Q: One target leucine sits at the end of a helix, where the binder's first and second helices both reach it. The target is an anti-sigma factor antagonist from a Planctomycetota bacterium, and the binder is a 93-residue minibinder.

Target: MRKFELKTQIVQKTLCARLSSDVDSGNAVILRSELAKAIQNGPPVVLLDLADVRKMDSAGIAVLVEMHDRLKQEGRQMGLINTPETVRGLLELLGVFEIYADMETGLKATKKLQANWQRLHDPTKPVE

Starting binder: MSTKEELQELAKELLSYIPKLKKEYGVADIQVILVAALRKFIKAENLEEPNKDRLKVIIKKAEKSREAVKAKNADEKIIEIYDKILEILKKLQ

Co-folded model of the target and the binder:
Amino acid sequence: MRKFELKTQIVQKTLCARLSSDVDSGNAVILRSELAKAIQNGPPVVLLDLADVRKMDSAGIAVLVEMHDRLKQEGRQMGLINTPETVRGLLELLGVFEIYADMETGLKATKKLQANWQRLHDPTKPVE
Amino acid sequence: MSTKEELQELAKELLSYIPKLKKEYGVADIQVILVAALRKFIKAENLEEPNKDRLKVIIKKAEKSREAVKAKNADEKIIEIYDKILEILKKLQ
């Protein structure tokens, strides 16, 4: 039986989380639980690494949508990196996910969002 | 708001309900397919003169998706999204 695992690390103040396998109804609950735990009180940007995800059904899509919306409500962002062609078409068509080629590209693309987030949450800055 | 912008917002709203649909009713496959098909249709078509065959296909998909969630006694707010989508699409016929 394949065991799902979410492998996380902080790179340049960004949460990078790698999904270890395909996502379906059998492991989506684990993905949701592990990702919710990892993003709680975490960095403003989260990059999900999909390199090992060749298939994702509606259970997996539901988790990604939930986490995207949750992060957005907090002024944060979720990005997808290393998305295989087998799932990229659908994820692009859904139209809500930021999709980057790889971690380096994702980190570069989100530097301004991180800087703006830090500026808006910096208590030493004048409000006016 | 343009017809295109209104359909795009409705598709986005329906997508935001996918987690609830999966968790509470156990049905989301048809709905993910519908959202993707709607967004593809909106991007590809001139909504002032849409392809009528493609329009019929997307209307049928939306009706099938609506009936699937209605059969599960889904929240009326979700049914309302479908009704708005279908109202707009049927006016394009």

What surrounds that leucine?

A: It is L94, in a hydrophobic patch with target L90, L93 and V96, beside a helix bearing S58, I61, A62 and V65. All structures and binding effects here are computed rather than measured.

Q: Binder K12 lies near the like-charged target K72, and I18 rests on target A62, both from helix 1. What is the call on K12I with I18Q: keep, cut or indifferent?

A: Cut; predicted binding worsens sharply. No reliable pose emerges. Burying polar glutamine may be costly, but the two effects cannot be separated.

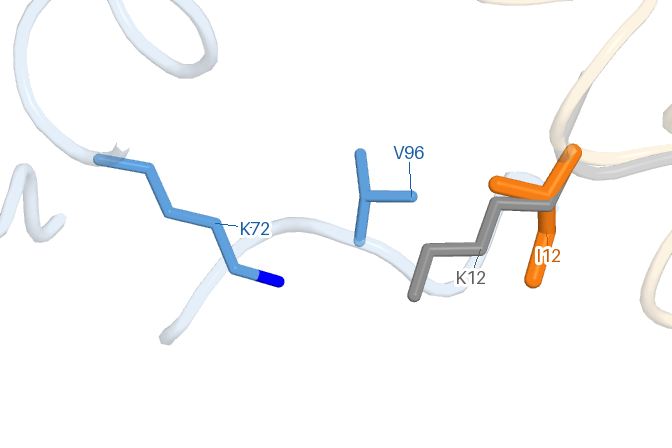
K12I is overlaid on the earlier pose near target K72 and V96, with the old side chain gray, the new one orange and target residues blue. These views use one predicted model apiece and draw its polar contacts as dashes; the discussion ignores those that don't recur across predictions.

Q: Binder S16 grazes target V65 and D69, while A28, on helix 2, grazes target S58. True or false: S16Y with A28D binds less tightly than the starting design.

A: True, it is predicted to bind less tightly. Its placement is uncertain, so contacts offer no explanation.

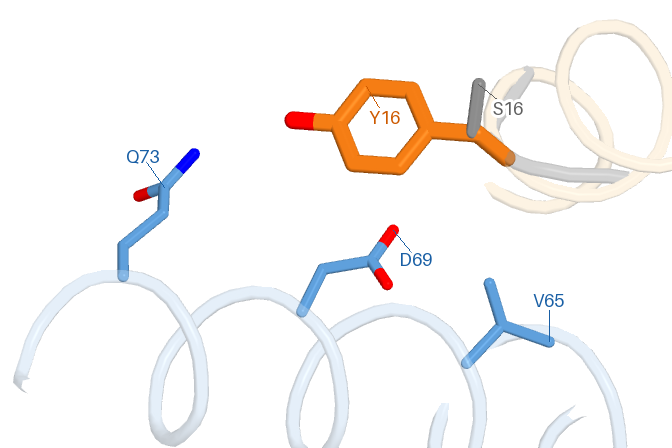
S16Y is overlaid on the earlier pose near target V65, D69 and Q73.

Q: Neither binder Q31 in helix 2 nor A68 in helix 3 steadily touches the target. Does Q31A with A68I make a stronger binder or a weaker one?

A: A stronger one in the predictions, and it becomes the current lead. Neither new residue makes steady contact, and binder K23 now approaches the like-charged target R32. That does not explain the gain; a steadier binder fold might.

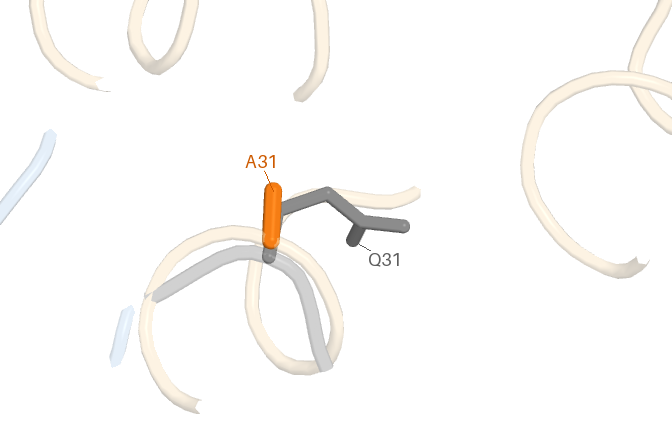
Q31A is shown with no target residue close enough to draw.

Q: In helix 2, binder I33 has no steady contact, and R39 lies against target L94 and G95. What is expected of I33Y with R39N?

A: Improvement. Both carry forward. N39 hydrogen-bonds to the backbone of target L93 and L94, Y33 makes no steady contact, and binder K23 leaves target R32. The short amide plausibly suits this helix end, though Y33 may contribute.

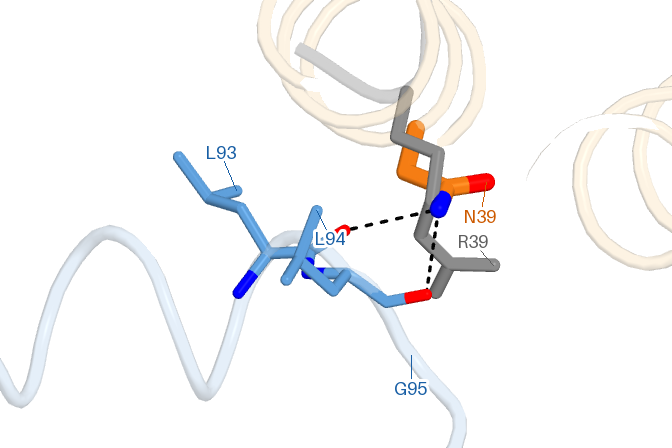
R39N is shown with target L93, L94 and G95.

Q: Binder I18 touches target A62, and K22 touches target A59 and A62. What does I18V with K22D do to affinity?

A: It raises predicted affinity, and both join the current lead. V18 and D22 each touch A62, while binder D29 loses its hydrogen bond to target S58. Shorter side chains may fit better here, but the contacts leave the cause unclear.

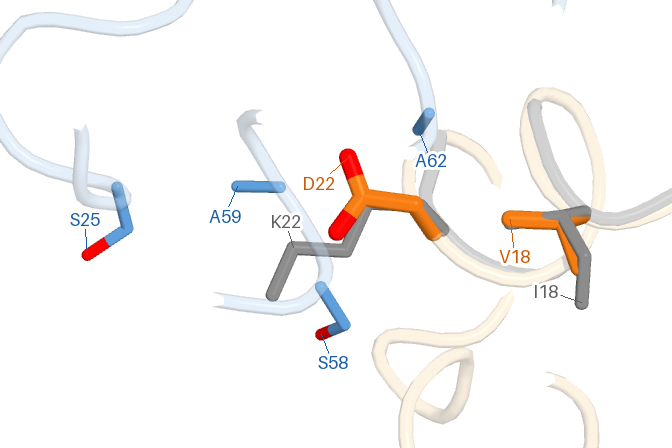
K22D and I18V are shown with target S25, S58, A59 and A62.

Q: Binder L15, on helix 1, nestles among target V65, L94 and V96, and D22 meets target A62. Should L15F with D22A bind worse than the current lead?

A: Yes, far worse, as modelled. F15 also reaches target I61 and F97, A22 only skims A62, and binder A36 and K40 lose target L93. The ring may wedge helix 2 away, although D22A could share the blame.

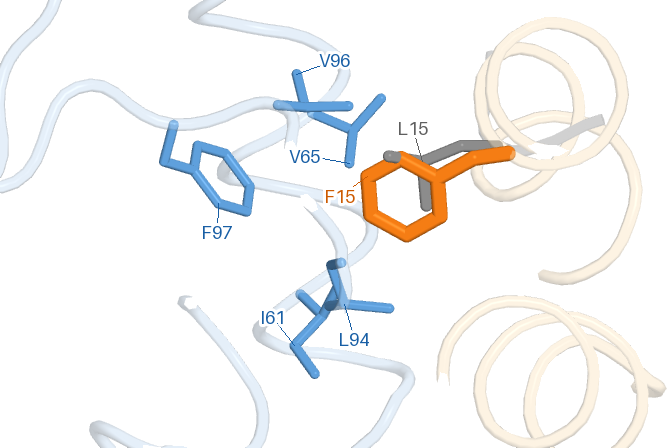
L15F is shown with target I61, V65, L94, V96 and F97.

Q: Binder P19 sits against target A62, V65 and E66, and K40 against target L93. Keep or cut P19L with K40R?

A: Cut; computed binding falls steeply. R40 retains L93, while L19 touches target S58, A62 and V65. Binder Y25 gains contacts, but L15 loses target V65 and V96, and V18 loses A62. Leucine probably disturbs how helix 1 sits.

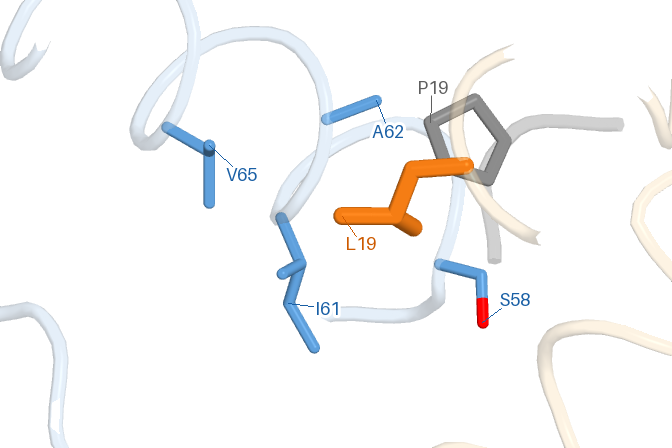
P19L is shown near target S58, I61, A62 and V65, with the old binder overlaid on the new pose.

Q: Binder V18 touches target A62, and N39 bonds to the backbone of target L93 and L94. True or false: V18T with N39R loosens binding.

A: True, and the predicted loss is large. T18 only brushes target A62 and V65. R39 bonds to L93 but merely rests against L94 and G95. Poorer hydrophobic packing and the missing backbone bond may both matter.

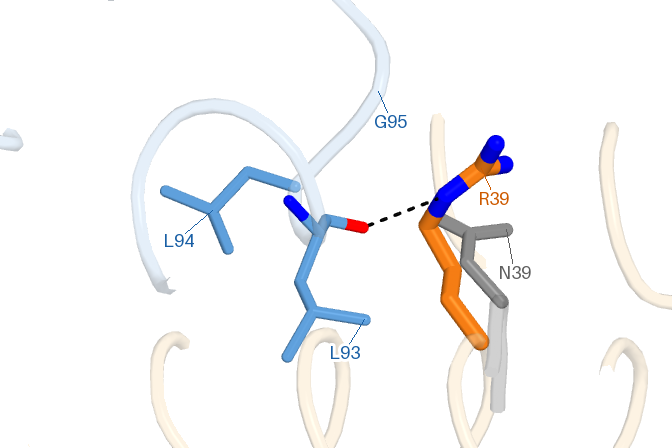
N39R is shown with target L93, L94 and G95.

Q: Binder A28 skims target S58, and V32 contacts target I61. Is A28S with V32F stronger or weaker than the current lead?

A: Weaker, by prediction. S28 still hardly meets S58, while F32 spreads across target S58, I61 and L90. The ring may be too bulky despite its wider reach.

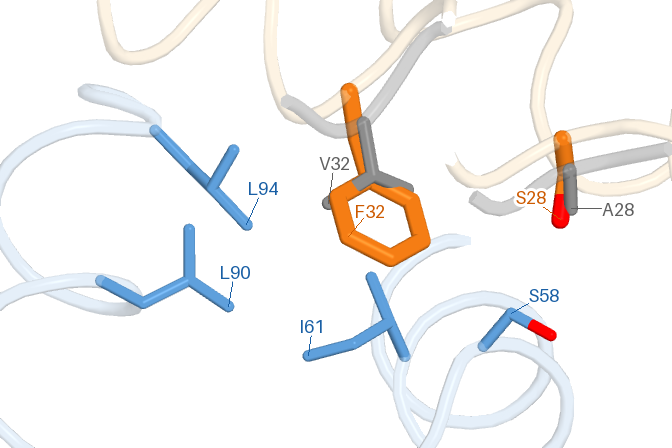
V32F and A28S are shown with target S58, I61, L90 and L94.

Q: Binder L15 contacts target V65, L94 and V96, while S16 brushes target V65 and D69. What is the forecast for L15F with S16R?

A: Decline. The predicted drop is large. F15 again adds target I61 and F97, and R16 forms a salt bridge with D69 but approaches the positive target K72. Both F15 variants fare badly, which suggests crowding, though neither isolates it.

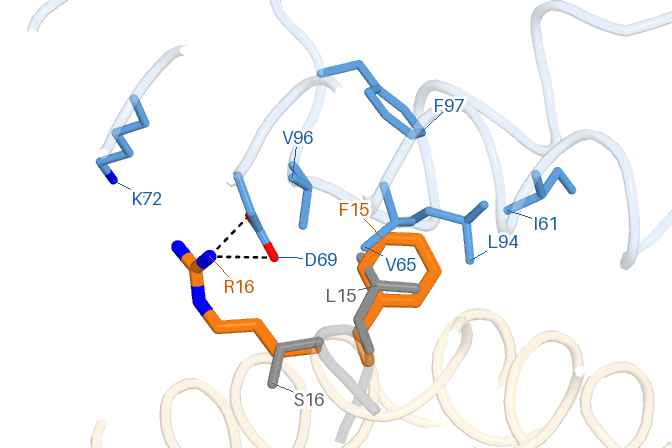
L15F and S16R are shown with target I61, V65, D69, K72, L94, V96 and F97.

Q: With binder L15 in that same patch and D22 on target A62, what does L15I with D22E do to affinity?

A: It leaves predicted affinity about level, so the current lead stays. I15 holds target L94 and V96 but loses V65, E22 adds target A59, and binder N39 loses its bond to L94. These conservative mutations may be tolerated or may offset each other.

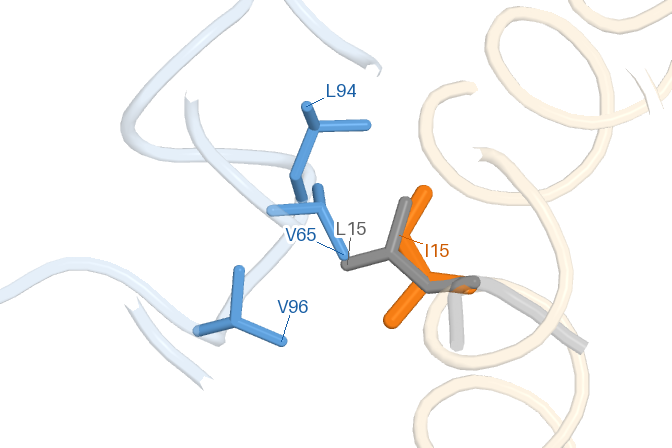
L15I is shown with target V65, L94 and V96.

Q: Suppose L15I comes with P19Y, replacing the proline against target A62, V65 and E66. Should that bind worse?

A: Yes, it is expected to bind far worse. I15 retains only target V96. Y19 hydrogen-bonds to target R32 and touches E66, but leaves A62 and V65. The large ring probably prevents close helix packing.

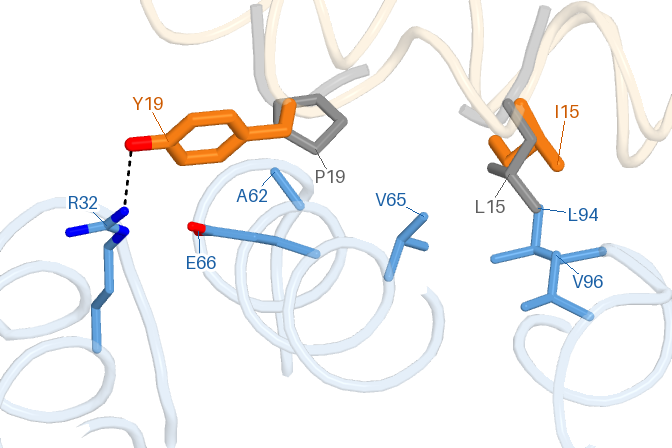
P19Y and L15I are shown with target R32, A62, V65, E66, L94 and V96.

Q: On helix 2, binder V35 meets target L94, and A36 meets target L93. What is the call on V35I with A36P?

A: Cut; modelled binding worsens. I35 keeps L94, P36 touches target L90, L93 and L94, and binder N39 loses its bond to L94. Proline lacks a backbone amide hydrogen and may distort this helix.

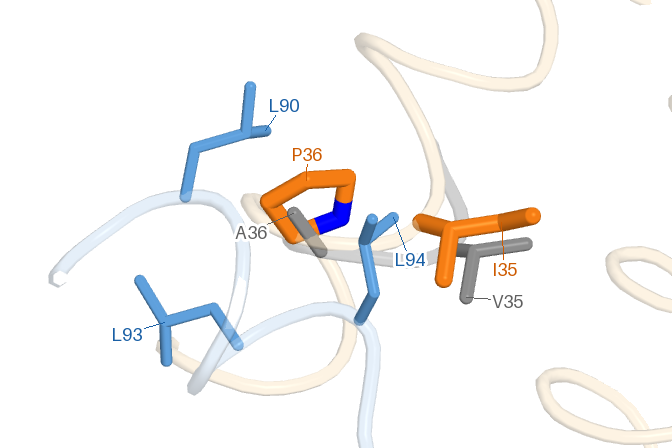
A36P and V35I are shown with target L90, L93 and L94.

Q: Binder S16 grazes target V65 and D69, and V35 rests on target L94. True or false: S16H with V35I binds less tightly.

A: False; predicted binding is roughly equal, and neither is adopted. H16 hydrogen-bonds to D69 and I35 keeps L94, but binder N39 loses its bond to L94. The gain and loss may cancel. This also points toward A36P as the previous variant's problem.

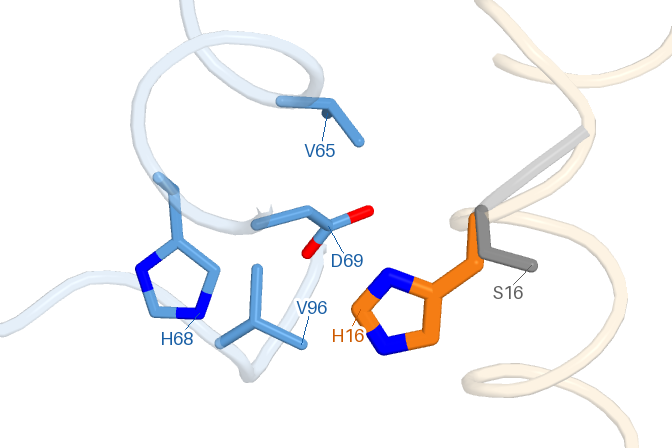
S16H is shown with target V65, H68, D69 and V96.

Q: Binder V18 and D22 both lean on target A62. Is V18Q with D22E stronger or weaker?

A: Much weaker, as computed. Both still touch A62, and E22 adds hydrogen bonds to target S58 and the A59 backbone. Since E22 appears tolerated alongside L15I, polar Q18 is the likelier cause.

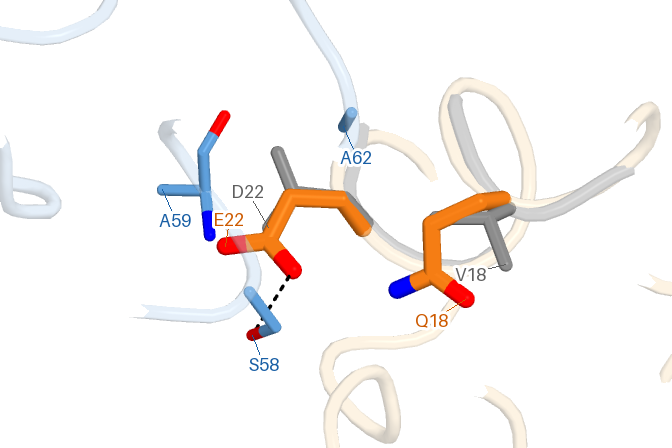
D22E and V18Q are shown with target S58, A59 and A62.

Q: Binder L15 lies against target V65, L94 and V96, and V32 against target I61. Which word describes L15E with V32I?

A: Decline, and a steep one in the predictions. No dependable pose is found. Burying a charge in that hydrophobic patch is probably costly.

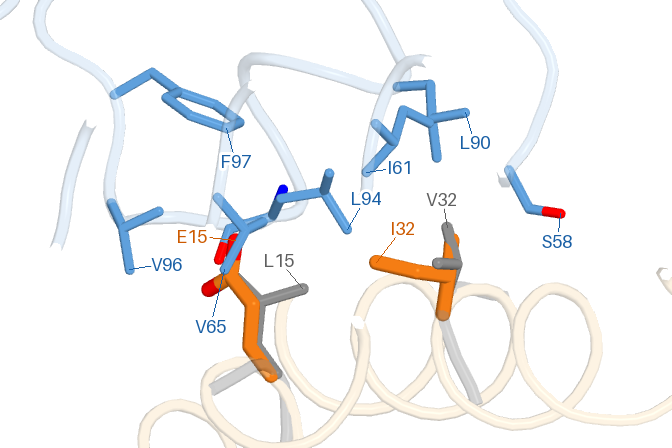
L15E and V32I are overlaid on the earlier pose near target I61, V65, L90, L94 and V96.

Q: L15K puts a positive charge at that same position, and A28D replaces the alanine skimming target S58. What happens to affinity?

A: Predicted affinity drops greatly, and the binder has no settled placement. The patch seems to reject either charge, although A28D also appears in an earlier weakened variant.

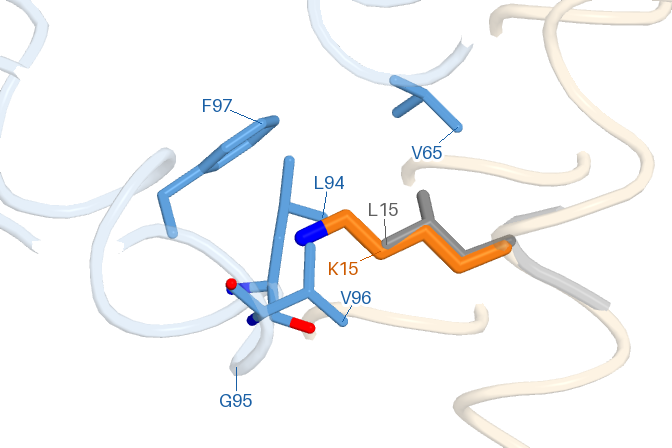
L15K is overlaid on the earlier pose near target V65, L94, G95, V96 and F97.

Q: At those same two positions, should L15E with A28V bind worse than the current lead?

A: Yes, far worse by prediction, again without a trustworthy pose. L15E fares badly with different partners, which strengthens the case against charge there.

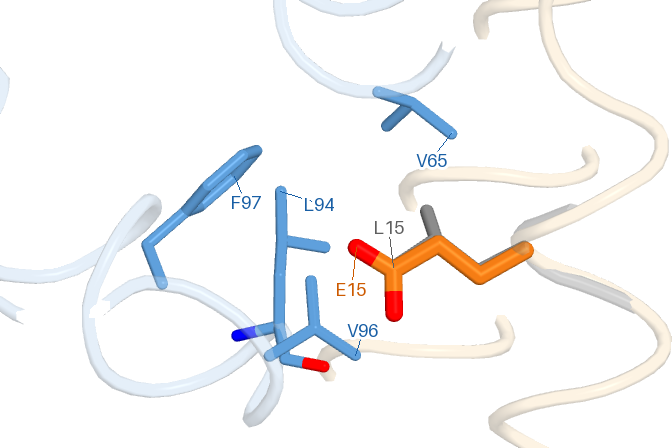
L15E is overlaid on the earlier pose near target V65, L94, V96 and F97.

Q: Binder P19 contacts target A62, V65 and E66, and A36 contacts target L93. Keep or cut P19M with A36L?

A: Cut; expected binding is much poorer. M19 adds target D69, and L36 adds target L90 and L94, but the pose shifts. Binder D29 gains target S58 and A59, while L15 loses target V65 and V96, and V18 loses A62. The added bulk probably displaces helix 1.

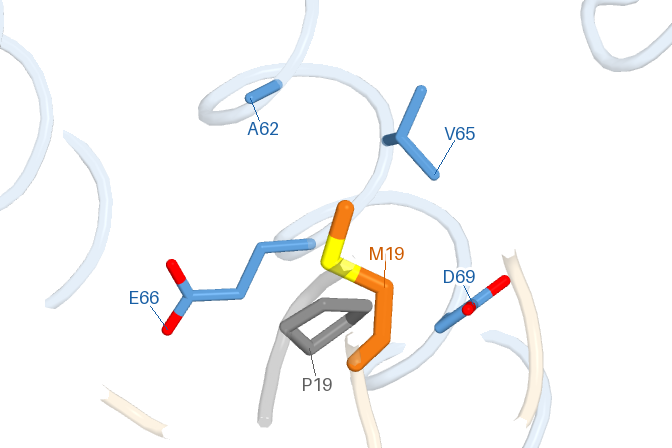
P19M is shown near target A62, V65, E66 and D69, with the old binder overlaid on the new pose.

Q: Which design is best overall?

A: The one carrying I18V, K22D, Q31A, I33Y, R39N and A68I. It is predicted to bind far better than the start, with a confidently modelled interface. In that model, binder Y33 also touches target L90, and binder K12 touches target V96.

Final binder: MSTKEELQELAKELLSYVPKLDKEYGVADIAVYLVAALNKFIKAENLEEPNKDRLKVIIKKAEKSREIVKAKNADEKIIEIYDKILEILKKLQ

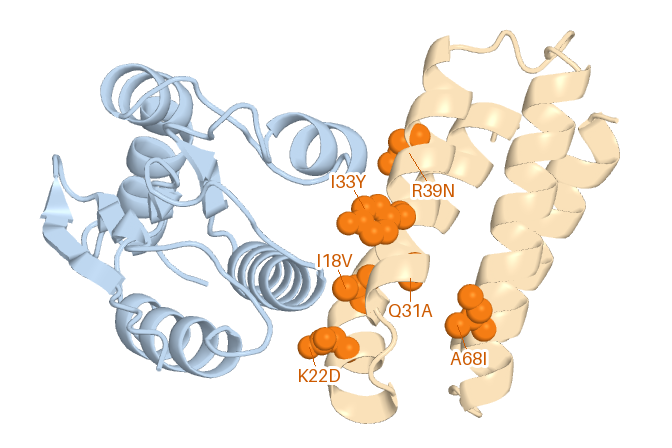
The final complex shows the target in pale blue and the binder in pale orange, with mutated side chains as orange spheres.

Q: What does this target want from a binder?

A: Mutations come in pairs, so individual preferences are inferences. On binder helix 1, the predictions favor an aliphatic L15 against target V65, L94 and V96, a nonpolar V18 on target A62, and a compact P19 against target A62, V65 and E66. An acidic residue fits at 22.

On binder helix 2, they favor modest hydrophobic side chains, with V32 on target I61, V35 on target L94 and A36 on target L93, plus N39 bonding to the target backbone at L93 and L94.

They disfavor charge or an aromatic ring at binder position 15, polarity at 18, bulk at 19 or 32, and probably proline at 36. Extra contacts seem worth little when they disturb this close fit.